The target is a MaoC-like domain-containing protein from a Gammaproteobacteria bacterium.

Target sequence: METKVKSIEDVVFGEELPVYLPDTSLKKSAEFASLVGWEGARFSNHEKAKEEGLAGAMMPGILNQAYFSAMIHRWAPNSTLLSIDTIFRAPVIADQEYSMQATVTDIDEDQRIIEIDLIMSNQKKETRVLGTARIGL

Starting minibinder: MKKEILKRILKASEVVDPEKLRLAVAAAILELLENSGDEEAKEIAKELAEFYKKNREKWDKKKRKELIEIVKKKLKELE

All structures and binding outcomes here are computed rather than measured.

Round 1. The binder's Val16 touches target Leu82, its Ala49 meets Leu35, and its Lys53 lies against Val36 and Gly37. Relative to the starting design, our first incumbent, would p.Val16Leu + p.Ala49Glu + p.Lys53Val be expected to raise or lower binding?

Result: Lower it, most likely, and by a lot. The variant cannot be placed reliably on the target. A charged glutamate beside the target's oily Leu35 may be costly, but no single mutation can be blamed.

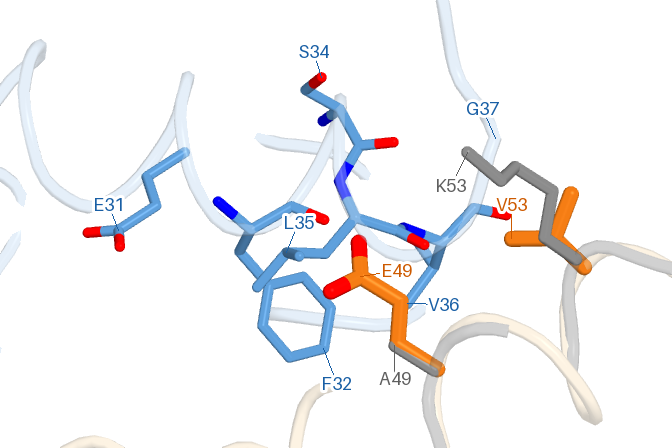
Binder p.Lys53Val and p.Ala49Glu, laid onto the earlier pose near target Leu35, Val36 and Gly37, with old side chains gray, new ones orange and target residues blue. In every panel, a dashed line is a polar contact in that particular model; a bond that most other predictions lack is treated as absent in the text.

Round 2. Binder Ala12 only grazes target Thr80. Does p.Ala12Asp affect predicted binding?

Result: It doesn't appear to. The aspartate hydrogen-bonds to Thr80, while binder Glu31 loses its hydrogen bond to target His73, so the changes may cancel. The incumbent stays.

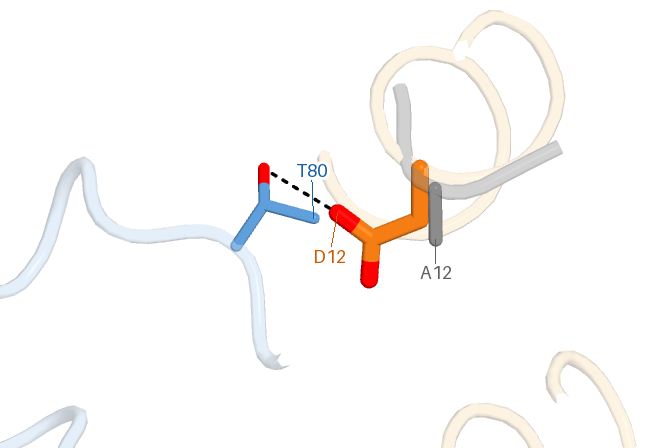
Binder p.Ala12Asp beside target Thr80.

Round 3. Ala26, in the binder's second helix, rests against target Ile62. Is modelled binding worse or better with p.Ala26Leu?

Result: Worse. Leucine adds contacts with target Phe32 and Val36, but binder Leu23 leaves target Ile84 and binder Ala27 leaves target Ala66. The extra bulk probably disturbs how the helix sits.

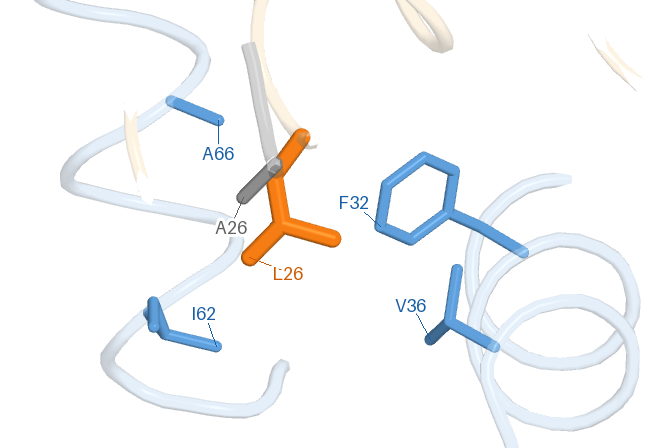
Binder p.Ala26Leu among target Phe32, Val36, Ile62 and Ala66.

Round 4. Binder Ala26 remains against target Ile62. Does p.Ala26Lys tend to improve or spoil predicted binding?

Result: It tends to spoil it. Lysine keeps the Ile62 contact and hydrogen-bonds to target Gln65, yet binder Ala27 again parts from target Ala66. With both an oily and a charged replacement faring worse, size looks like the shared problem.

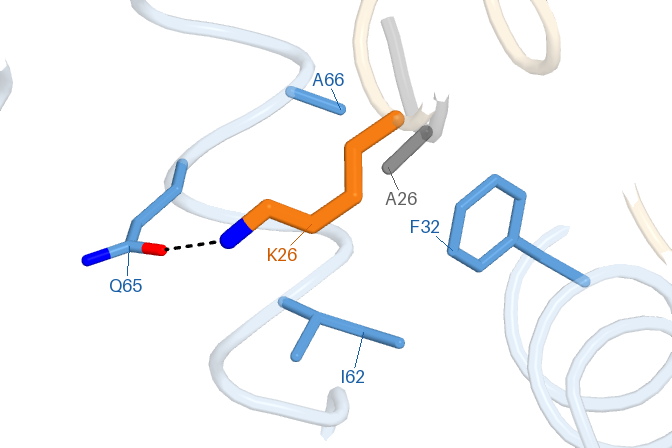
Binder p.Ala26Lys near target Ile62, Gln65 and Ala66.

Round 5. Binder Leu23 nestles against target Gln65, Leu81 and Ile84. With p.Leu23Asn, would the binder be expected to hold on more firmly?

Result: No, about as firmly as before. The polar asparagine retains only the Ile84 contact, suggesting that leucine's wider reach contributes little here. The incumbent keeps Leu23.

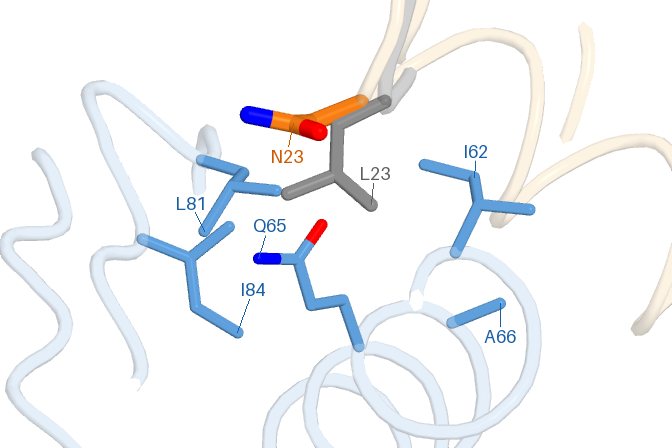
Binder p.Leu23Asn near target Gln65, Leu81 and Ile84.

Round 6. Binder Ala27 touches target Ala66. For p.Ala27Tyr, in which direction does predicted binding move, if at all?

Result: Upward: it improves, and this variant becomes the incumbent. Tyrosine spreads across target Gln65, Ala66, Ser69, Leu81 and Ile84, and hydrogen-bonds to Gln65. Its ring probably fills space that alanine leaves empty, taking over the Gln65 and Leu81 contacts from binder Leu23.

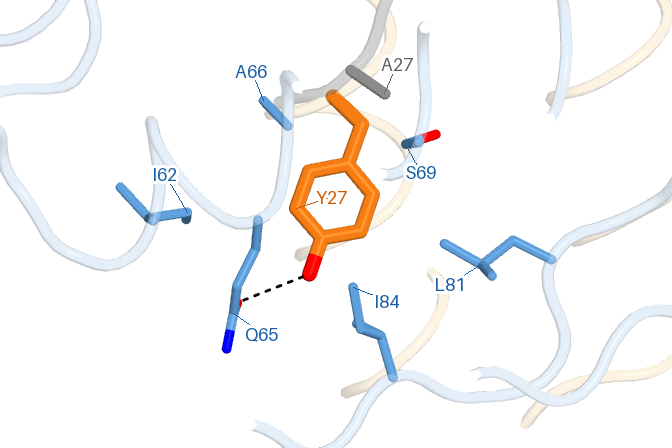
Binder p.Ala27Tyr among target Gln65, Ala66, Ser69, Leu81 and Ile84.

Round 7. Binder Leu23 now leans on target Ile62. Relative to the incumbent, would p.Leu23Ile be expected to raise or lower binding?

Result: Neither; binding likely stays level, and the mutation is not kept. Isoleucine meets target Gln65 and Ile84, while binder Tyr27 shifts from Gln65 toward target Ala70 and His73. The two arrangements seem comparable.

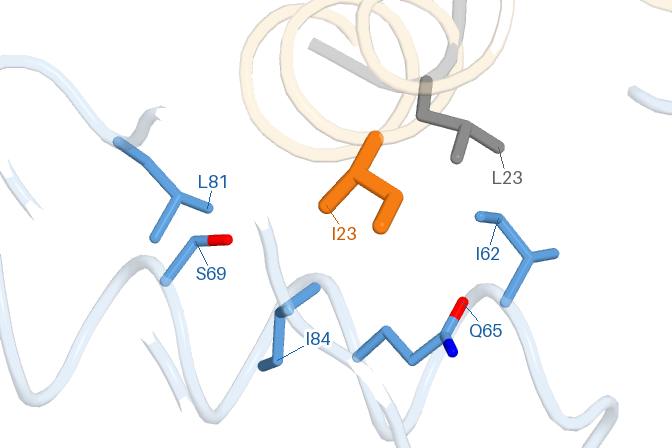
Binder p.Leu23Ile near target Ile62, Gln65 and Ile84.

Round 8. Binder Arg8 lies against target His73, hydrogen-bonding to it and to the backbone of Pro77. Does p.Arg8Asn affect modelled binding?

Result: It doesn't appear to. The shorter asparagine gives up those bonds and just brushes target Ser79. They may be worth little because water can satisfy the same groups. Arg8 stays.

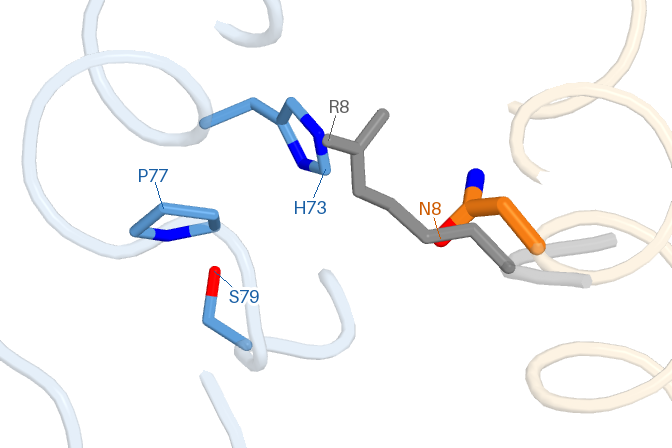
Binder p.Arg8Asn near target His73, Pro77 and Ser79.

Round 9. Binder Lys11 makes only glancing contact with target Thr80. Is predicted binding worse or better with p.Lys11Arg?

Result: Neither; it is unchanged. Arginine hydrogen-bonds to Thr80 and the backbone of target Ser79, but these bonds probably just replace ones to water. The incumbent stands.

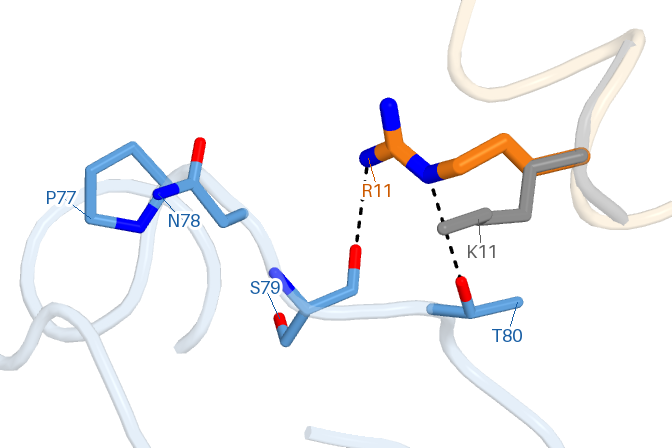
Binder p.Lys11Arg beside target Ser79 and Thr80.

Round 10. The binder's Ala12 skims target Thr80, its Leu23 touches Ile62, and its Glu34 forms a salt bridge with Lys28. Does p.Ala12Ile + p.Leu23Ile + p.Glu34Lys tend to improve or spoil predicted binding?

Result: It tends to improve it, and the new incumbent carries all three. Ile12 reaches target Leu81, Ile23 meets Gln65 and Ile84, and Lys34 trades the salt bridge for a faint touch on Tyr20. Binder Val15 and Val16 gain contacts with target Leu82 and Leu81 respectively, and binder Asp17 makes a backbone-to-backbone hydrogen bond with Leu82.

A snugger fit along this target strand may explain the gain. Since p.Leu23Ile alone changes little, the other mutations or the combination probably matter, but their shares are unknown.

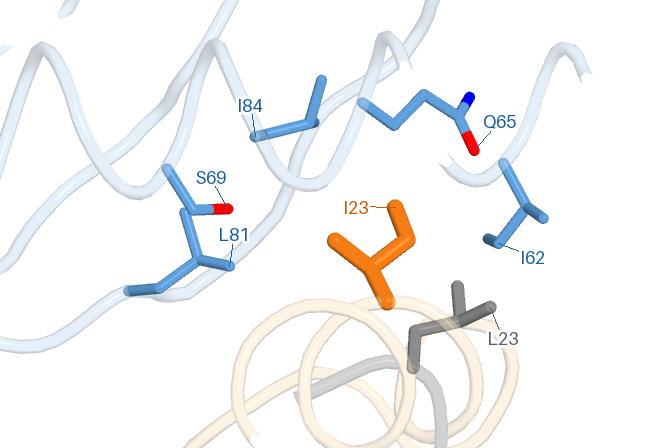
Binder p.Leu23Ile, one of this round's mutations, near target Ile62, Gln65 and Ile84.

Round 11. Binder Leu30 sits against target Ala66 and Tyr67. With p.Leu30Ala, would the binder be expected to hold on more firmly?

Result: No, far less firmly. Alanine loses both contacts and scarcely reaches target Leu63, while binder Val16 slips off target Leu81. Shortening the side chain probably leaves a hollow in a hydrophobic patch.

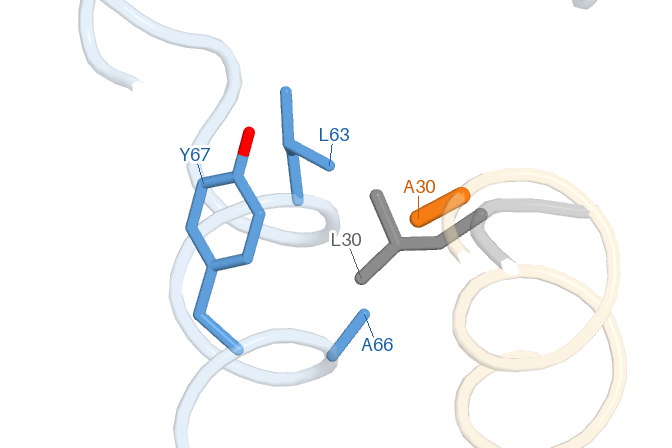
Binder p.Leu30Ala facing target Leu63, Ala66 and Tyr67.

Round 12. Binder Tyr27 now covers target Ala66, Ser69 and Ala70. For p.Tyr27Ala, in which direction does predicted binding move, if at all?

Result: Downward, and steeply. Alanine keeps only Ala66, and the binder's Val15 and Val16 lose touch with target Leu82 and Leu81 respectively. The reversal supports the idea that a ring is needed to cover these small target side chains.

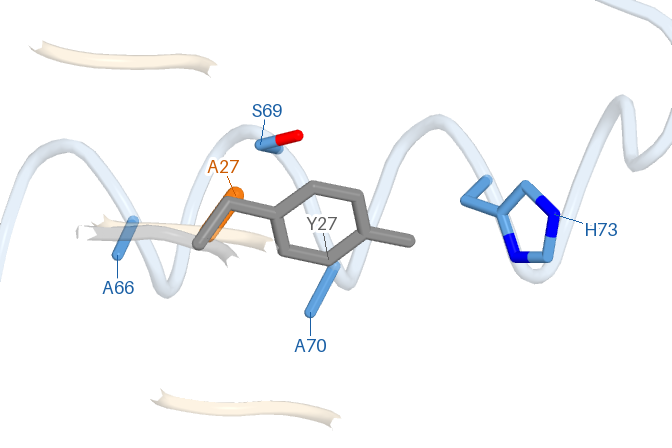
Binder p.Tyr27Ala facing target Ala66, Ser69 and Ala70.

Round 13. Binder Leu33 is just within reach of target Leu35. Relative to the incumbent, would p.Leu33Met be expected to raise or lower binding?

Result: Neither, most likely. The flexible methionine contacts target Glu31, Phe32 and Leu35, and it is unclear why this brings no benefit. Leu33 stays.

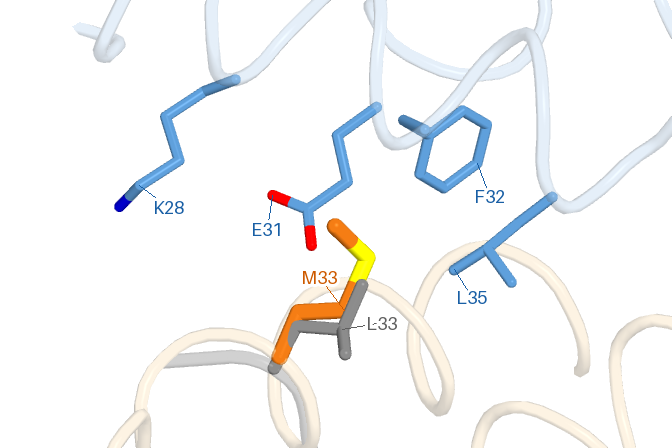
Binder p.Leu33Met near target Glu31, Phe32 and Leu35.

Round 14. Binder Lys11 now rests on target Thr80. Does p.Lys11Leu affect modelled binding?

Result: It doesn't appear to, so lysine remains. Leucine hardly meets Thr80, though binder Val15 picks up that contact. With arginine also neutral, position 11 seems to contribute little.

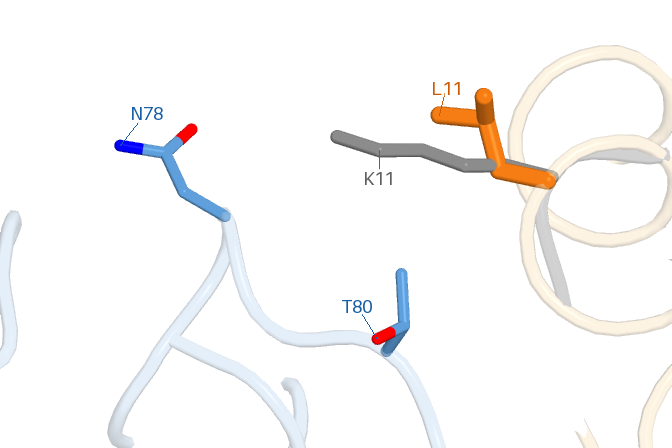
Binder p.Lys11Leu near target Asn78 and Thr80.

Round 15. Binder Tyr27 still spans target Ala66, Ser69 and Ala70. Is predicted binding worse or better with p.Tyr27His?

Result: Neither; it is about the same, and tyrosine stays. Histidine lies against target Ser69, Ala70 and His73, and hydrogen-bonds to Ser69. A smaller ring apparently supplies the coverage that alanine cannot.

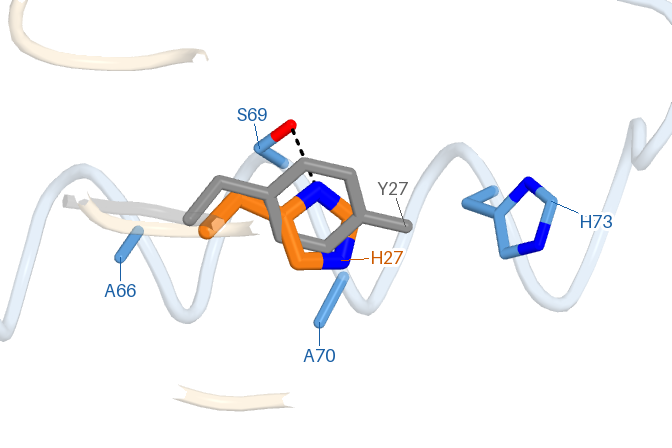
Binder p.Tyr27His near target Ala66, Ser69, Ala70 and His73.

Round 16. Binder Ile23 fits against target Gln65 and Ile84. Does p.Ile23Phe tend to improve or spoil predicted binding?

Result: It tends to spoil it badly. Phenylalanine keeps those contacts and adds target Ile62, but binder Lys11, Val15 and Val16 lose contacts along the target strand from Thr80 to Leu82. Where leucine, isoleucine and asparagine are tolerated, the bulkier ring may wedge the partners apart.

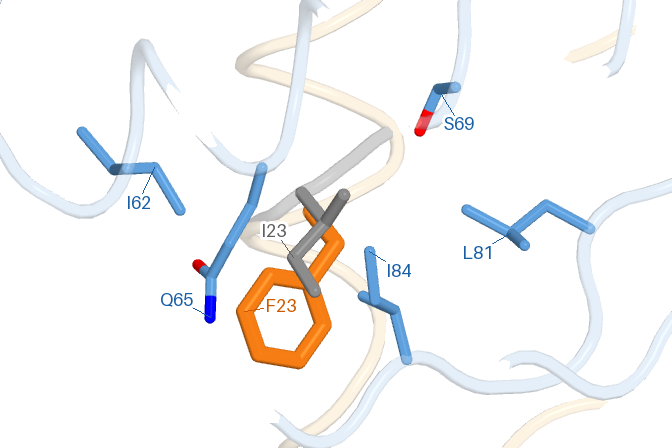
Binder p.Ile23Phe among target Ile62, Gln65 and Ile84.

Round 17. Lys53, in the binder's third helix, lies along target Val36 and Gly37. With p.Lys53Trp, would the binder be expected to hold on more firmly?

Result: No, about as firmly, and lysine is retained. Tryptophan touches only Gly37, and binder Arg56 loses its hydrogen bond to that residue's backbone. Binder Ala49 gains contact with target Val36, perhaps compensating.

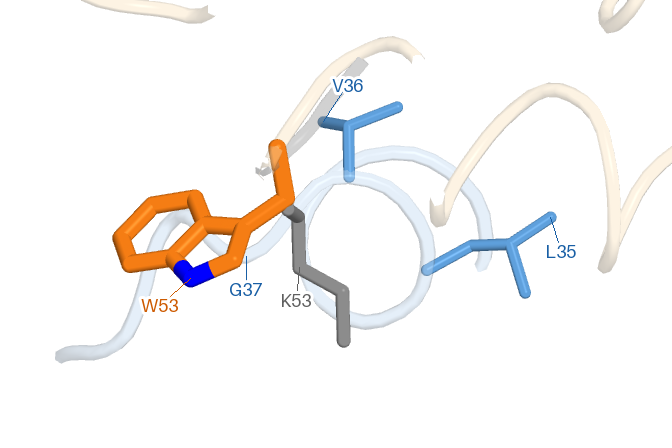
Binder p.Lys53Trp beside target Val36 and Gly37.

Round 18. Binder Val15 touches target Leu82. For p.Val15Ile, in which direction does predicted binding move, if at all?

Result: Downward, by a large margin. Isoleucine keeps Leu82 and adds target Thr80, so the contacts do not explain the drop.

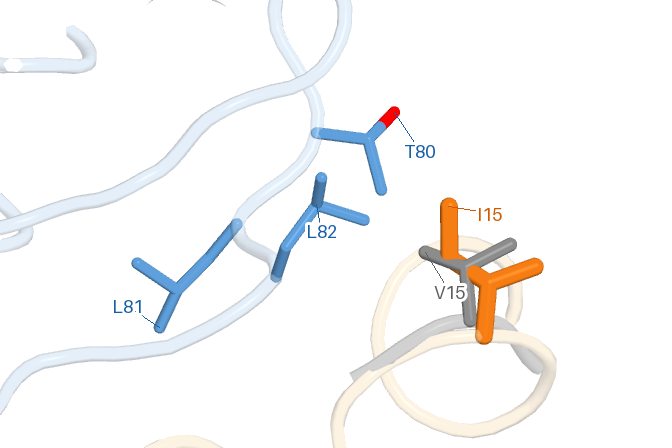
Binder p.Val15Ile beside target Thr80 and Leu82.

The best design overall is the incumbent from round 10, which carries p.Ala12Ile + p.Leu23Ile + p.Ala27Tyr + p.Glu34Lys. It is predicted to bind far better than the starting design, with a confidently modelled interface.

Final sequence: MKKEILKRILKISEVVDPEKLRIAVAYAILELLKNSGDEEAKEIAKELAEFYKKNREKWDKKKRKELIEIVKKKLKELE

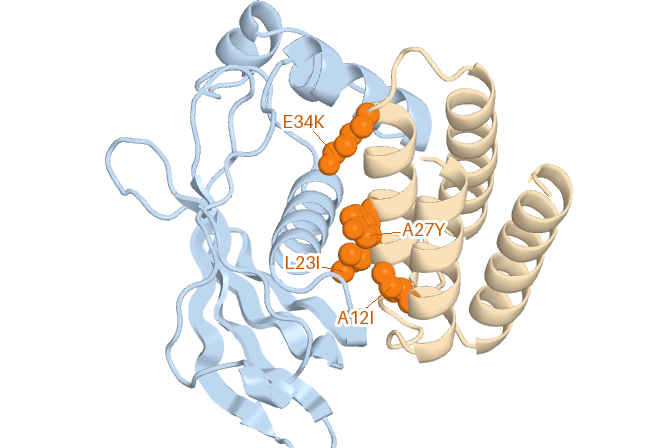
The final complex, with the target pale blue, the binder pale orange and side chains that differ from the start shown as orange spheres.

The predictions favor a binder whose second helix fits closely against the target helix running from Ile62 to His73. Binder position 27 wants a ring, tyrosine or histidine, over target Ser69 and Ala70, and position 30 wants a hydrophobic side chain such as leucine against Ala66 and Tyr67. Position 26 does best as a small alanine facing target Ile62, while position 23 suits a medium-sized residue near Gln65 and Ile84.

Along the target's Leu81 and Leu82, the favored design uses the binder's Ile12, Val15 and Val16 plus a backbone hydrogen bond from Asp17, though only Val15 has individual support. Binder positions 8, 11, 33 and 53 tolerate the single replacements tried.

The predictions argue against shrinking positions 27 or 30 to alanine, enlarging position 26, and placing phenylalanine at 23 or isoleucine at 15. Extra contacts or hydrogen bonds alone are a poor guide to predicted binding on this target.